The target is a DUF961 family protein from Staphylococcus: MDLVVDFEKTFGEINFLGKEEKEVTKPTSDGGYTKTGEKFYKYTLASEVTGKDIVVKCDKEHEFKRFEPVKLVNGTVKPYVQNSGNFSMVNFSINAEDITSAGASSVDSVPNSKSQSK

The starting antibody Fv, with heavy (H:) and light (L:) chains each numbered sequentially: VH: QVHLVQSGSELKKPGASVKVSCKASGYNFARGDIKWVRQAPGQGLEWMGWIMVVFGLPAYAQGFTGRFVFSLDTSVDTAFLEISSLKTEDTGIYYCATMRLRSRRRRRRPQELTEVWGRGTLVTVSS VL: QSVLTQPPSASGTPGQSVNISCSGSSSNSGLNSFYWYQQLPGTAPKLLIYRNDERPSGVPDRFSGSKSDTSASLAISGLRSEDEADYYCATQDIELNIQLFGGGTKLTVL

All structures and changes in binding described here are computational predictions, unconfirmed by measurement.

The first trial, L:Ile94Ala/L:Leu96Lys in CDR-L3, is predicted to improve binding and becomes the parent sequence. The alanine stays against target Asp53 but gives up Ile54 and Val55, while the lysine makes a backbone hydrogen bond to target Asn91, which leucine only grazes. The pose shifts, and CDR-H1 gains a salt bridge to target Glu48 and backbone hydrogen bonds to Val49 and Thr50. Either edit could be responsible.

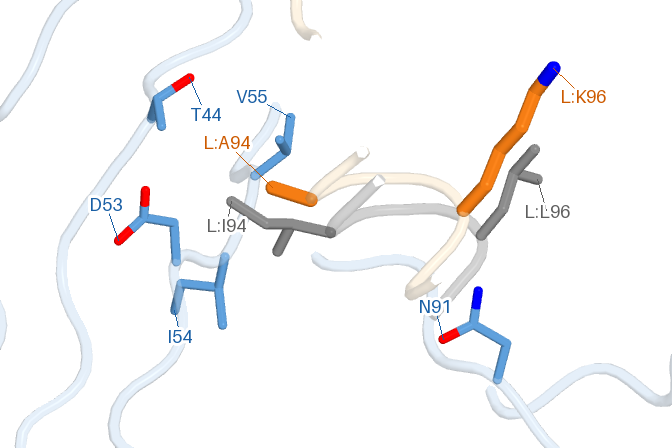
L:Ile94Ala/L:Leu96Lys near target Asp53, Ile54, Val55 and Asn91, with old side chains gray, new ones orange and target residues blue. In every panel, a dashed line is a polar contact in that particular model; a bond that most other predictions lack is treated as absent in the text.

With L:Tyr35Arg in CDR-L1, predicted affinity falls. The tyrosine only brushes target Asp53, and arginine finds no stable partner despite its complementary charge. The cost may be indirect, as the binder moves and loses heavy-chain contacts along the target's Glu48–Thr50 loop.

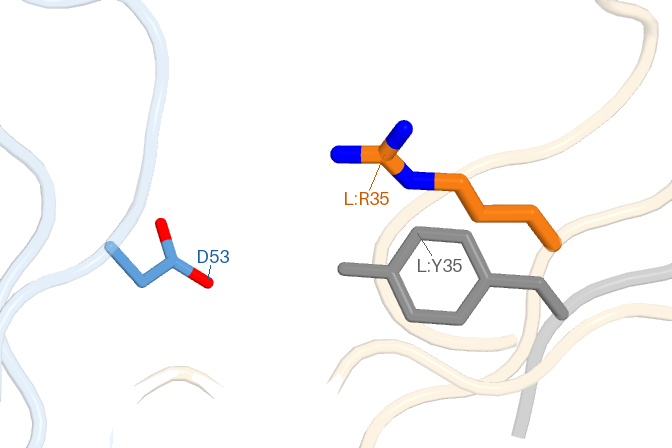
L:Tyr35Arg beside target Asp53.

H:Val54Pro/H:Leu57Lys in CDR-H2 is predicted to impair binding. Valine rests on target Val49 and leucine on target Phe92, whereas neither replacement holds a contact. Losing this hydrophobic packing is a plausible cause, although the new CDR-H1 bonds also disappear as the pose changes.

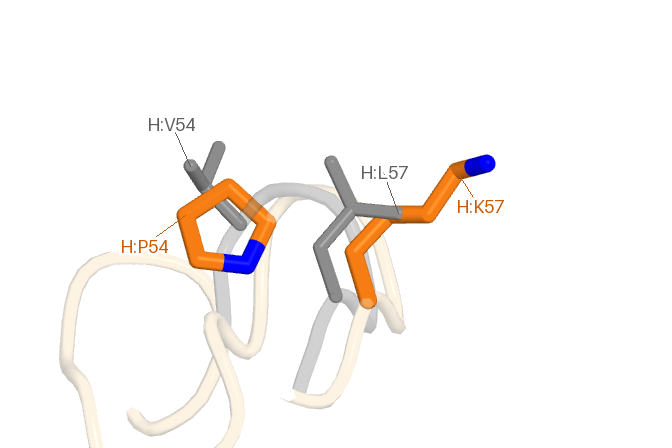
H:Val54Pro/H:Leu57Lys, with the old binder laid onto the new pose.

Predicted affinity also falls with L:Glu95Gln. This CDR-L3 glutamate forms salt bridges with target Lys42 and Lys57, lies against Val55 and makes a backbone hydrogen bond to Asn91. Glutamine, similar in size but neutral, manages only a hydrogen bond to Lys42, suggesting that the charge anchors this position.

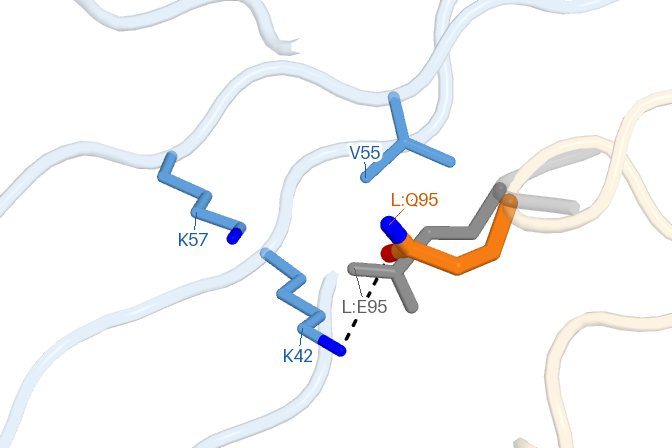
L:Glu95Gln with target Lys42, Val55 and Lys57.

H:Arg100Gly/L:Asp53Asn lowers predicted affinity. Local contacts explain little: H:100 in CDR-H3 skims target Gly51 either way, and L:53 in CDR-L2 goes from no steady contact to a glancing one with target Arg66. The pose does shift, breaking the CDR-H1 bonds to target Glu48, Val49 and Thr50.

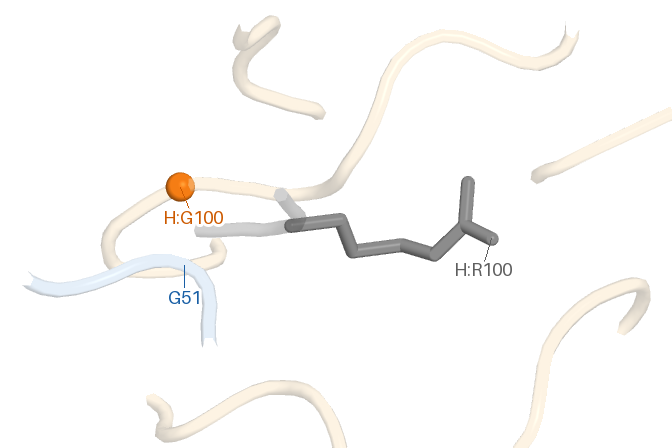
H:Arg100Gly near target Gly51, with the old binder laid onto the new pose.

With H:Ala59Gly/L:Asn97Phe, predicted affinity falls sharply. H:59 remains at the fringe of target Met89, while L:97 exchanges its hydrogen bond to target Lys52 for packing against Lys52 and Asn91. A bulky ring may be a poor substitute for that lysine's polar partner. However, glycine could also loosen CDR-H2, and the same CDR-H1 bonds are lost.

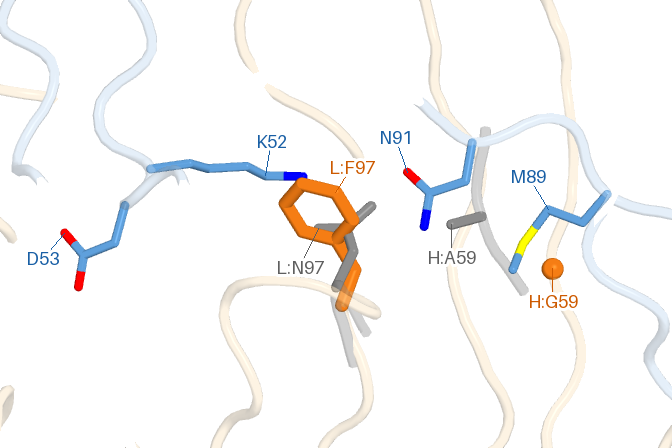
H:Ala59Gly/L:Asn97Phe among target Lys52, Asp53, Met89 and Asn91.

L:Lys96Arg leaves predicted affinity about the same, so the parent sequence keeps lysine. The pose moves, but both residues make the backbone hydrogen bond to target Asn91, and the guanidinium group appears to add nothing.

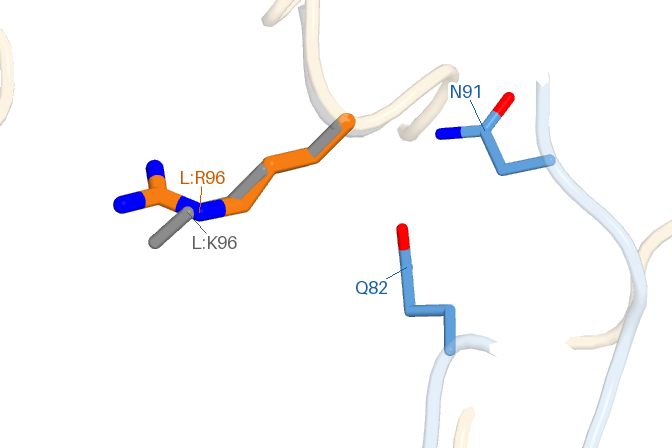
L:Lys96Arg near target Gln82 and Asn91.

Predicted binding is essentially unchanged by L:Asn97Asp, which is not carried forward. The hydrogen bond to target Lys52 becomes a salt bridge, but H:Asp33 loses its own bridge to that lysine and forms new hydrogen bonds with target Thr50 and Gly51. The lysine seems simply to trade one acidic partner for another.

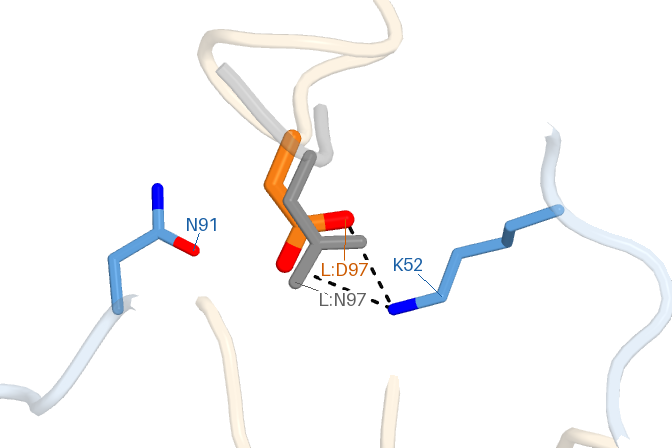
L:Asn97Asp with target Lys52 and Asn91.

The trial of H:Trp50Asp/L:Lys96Asn is predicted to impair binding. In CDR-H2, a salt bridge replaces the tryptophan's packing against target Lys52, and H:Met99 also loses touch with that lysine. L:Asn96 lacks the backbone hydrogen bond to target Asn91. The new charge pair apparently cannot repay these losses, though the two edits cannot be separated.

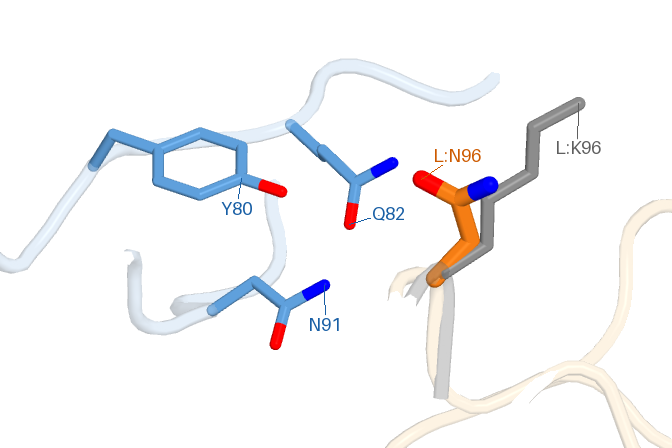
L:Lys96Asn near target Tyr80, Gln82 and Asn91.

With H:Gln111Lys in CDR-H3, predicted affinity rises, and the edit joins the parent sequence. Glutamine lies against target Asn15 and Phe67; lysine instead lies against Glu48 and hydrogen-bonds to its backbone, a natural role for a long, flexible donor. In the shifted pose, H:Leu57, H:Met99 and H:Leu101 gain packing with target Val90, Gly51 and Val49, respectively. The CDR-H1 bonds from the first trial vanish here too, so they appear dispensable when CDR-H3 takes a fuller hold of the same loop.

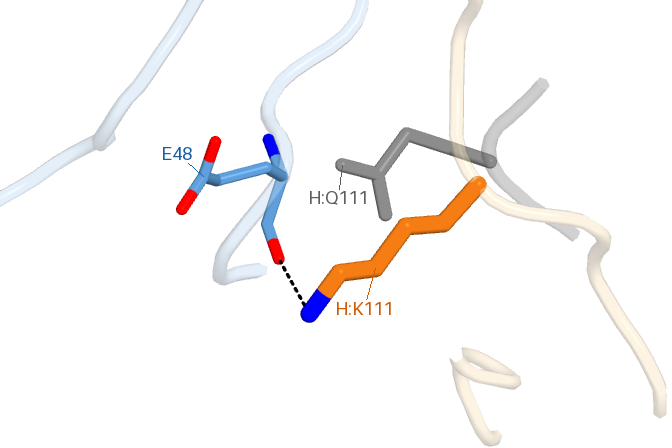
H:Gln111Lys beside target Glu48, with the old binder laid onto the new pose.

H:Leu57Arg/L:Arg51Tyr is predicted to impair binding severely. H:57 gives up packing against target Val90 and Phe92 for a hydrogen bond to the Val90 backbone. In CDR-L2, tyrosine keeps the contacts with target Leu17 and Arg66 and adds Ala46, Gly51 and Phe67, but forfeits the salt bridge to target Asp53. The lost charge pair, the lost hydrophobic packing or both probably outweigh these additions.

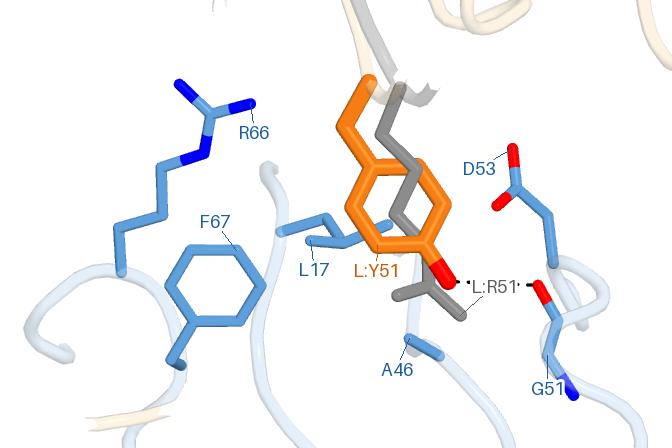
L:Arg51Tyr among target Leu17, Ala46, Gly51, Asp53, Arg66 and Phe67.

Predicted affinity falls with H:Arg109Gln/L:Glu54Phe. The CDR-H3 arginine leans on target Phe67, a contact that glutamine loses. The CDR-L2 phenylalanine sits against target Arg66 and Phe67 but cannot reproduce the glutamate's salt bridge to Arg66. Either loss could account for the result.

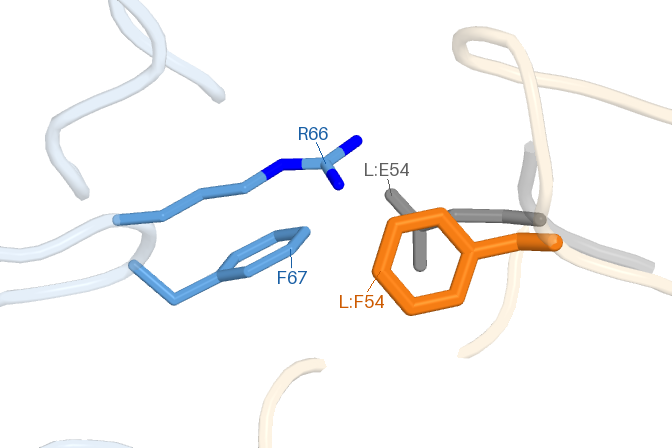
L:Glu54Phe with target Arg66 and Phe67.

L:Glu95Asp makes little difference to predicted binding, and the parent sequence retains glutamate. The shorter acid no longer bridges to target Lys57, but preserves the Lys42 salt bridge, the Val55 packing and the backbone bond to Asn91. Set beside the glutamine trial, this suggests that charge matters more than reach.

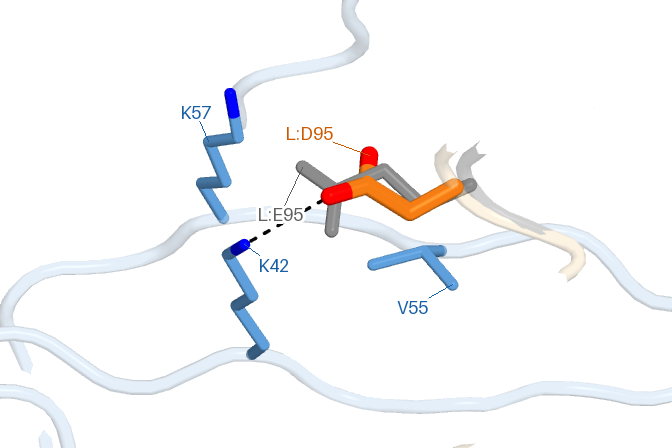
L:Glu95Asp with target Lys42, Val55 and Lys57.

H:Trp50Phe/H:Arg106Thr reduces predicted affinity. The smaller ring only grazes target Lys52 and Met89, and the shifted pose takes H:Leu57 off target Phe92. H:106 has no lasting contact before or after. Suspicion therefore falls on the lost tryptophan packing against Lys52, as with aspartate here, though neither trial isolates it.

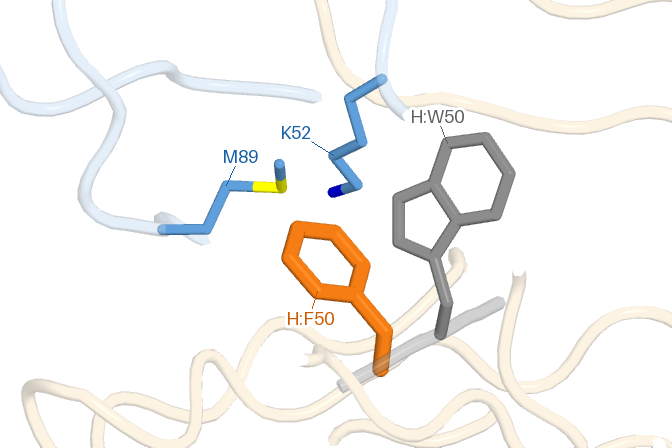
H:Trp50Phe near target Lys52 and Met89.

The best design overall carries L:Ile94Ala/L:Leu96Lys/H:Gln111Lys. It is predicted to bind far better than the start, with moderate confidence in the modelled interface: VH: QVHLVQSGSELKKPGASVKVSCKASGYNFARGDIKWVRQAPGQGLEWMGWIMVVFGLPAYAQGFTGRFVFSLDTSVDTAFLEISSLKTEDTGIYYCATMRLRSRRRRRRPKELTEVWGRGTLVTVSS VL: QSVLTQPPSASGTPGQSVNISCSGSSSNSGLNSFYWYQQLPGTAPKLLIYRNDERPSGVPDRFSGSKSDTSASLAISGLRSEDEADYYCATQDAEKNIQLFGGGTKLTVL

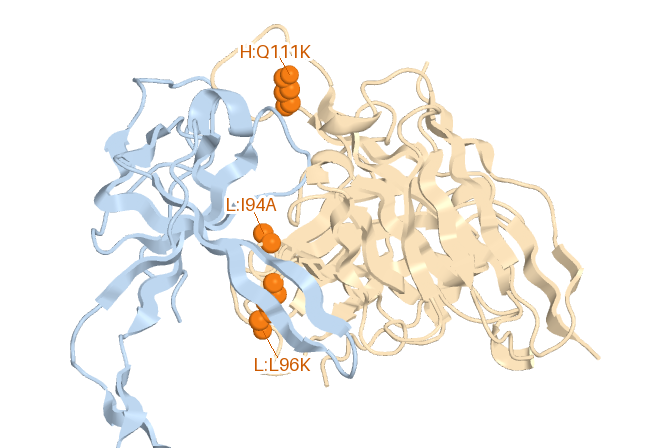
The final complex, with the target pale blue, the binder pale orange and side chains that differ from the start as orange spheres.

Against this target, the predictions favor a binder that matches the exposed charges: an acid of either length at L:95 for target Lys42, arginine at L:51 for target Asp53, and glutamate at L:54 for target Arg66. Target Lys52 is best served by a mixed setting of H:Asp33, the broad ring of H:Trp50, and asparagine or aspartate at L:97. They also favor lysine at H:111, which holds the target's Glu48–Gly51 loop alongside H:Met99 and H:Leu101, and alanine at L:94 together with lysine or arginine at L:96. Packing completes the interface, with H:Phe55 and H:Leu57 on target Phe92, and H:Arg109 and H:Pro110 on target Phe67.

The predictions argue against neutralizing L:95 or placing arginine at L:35. On the less certain evidence of paired edits, they also disfavor basic residues at H:57, smaller ones at H:50, and aromatic rings in place of the polar partners at L:51, L:54 and L:97.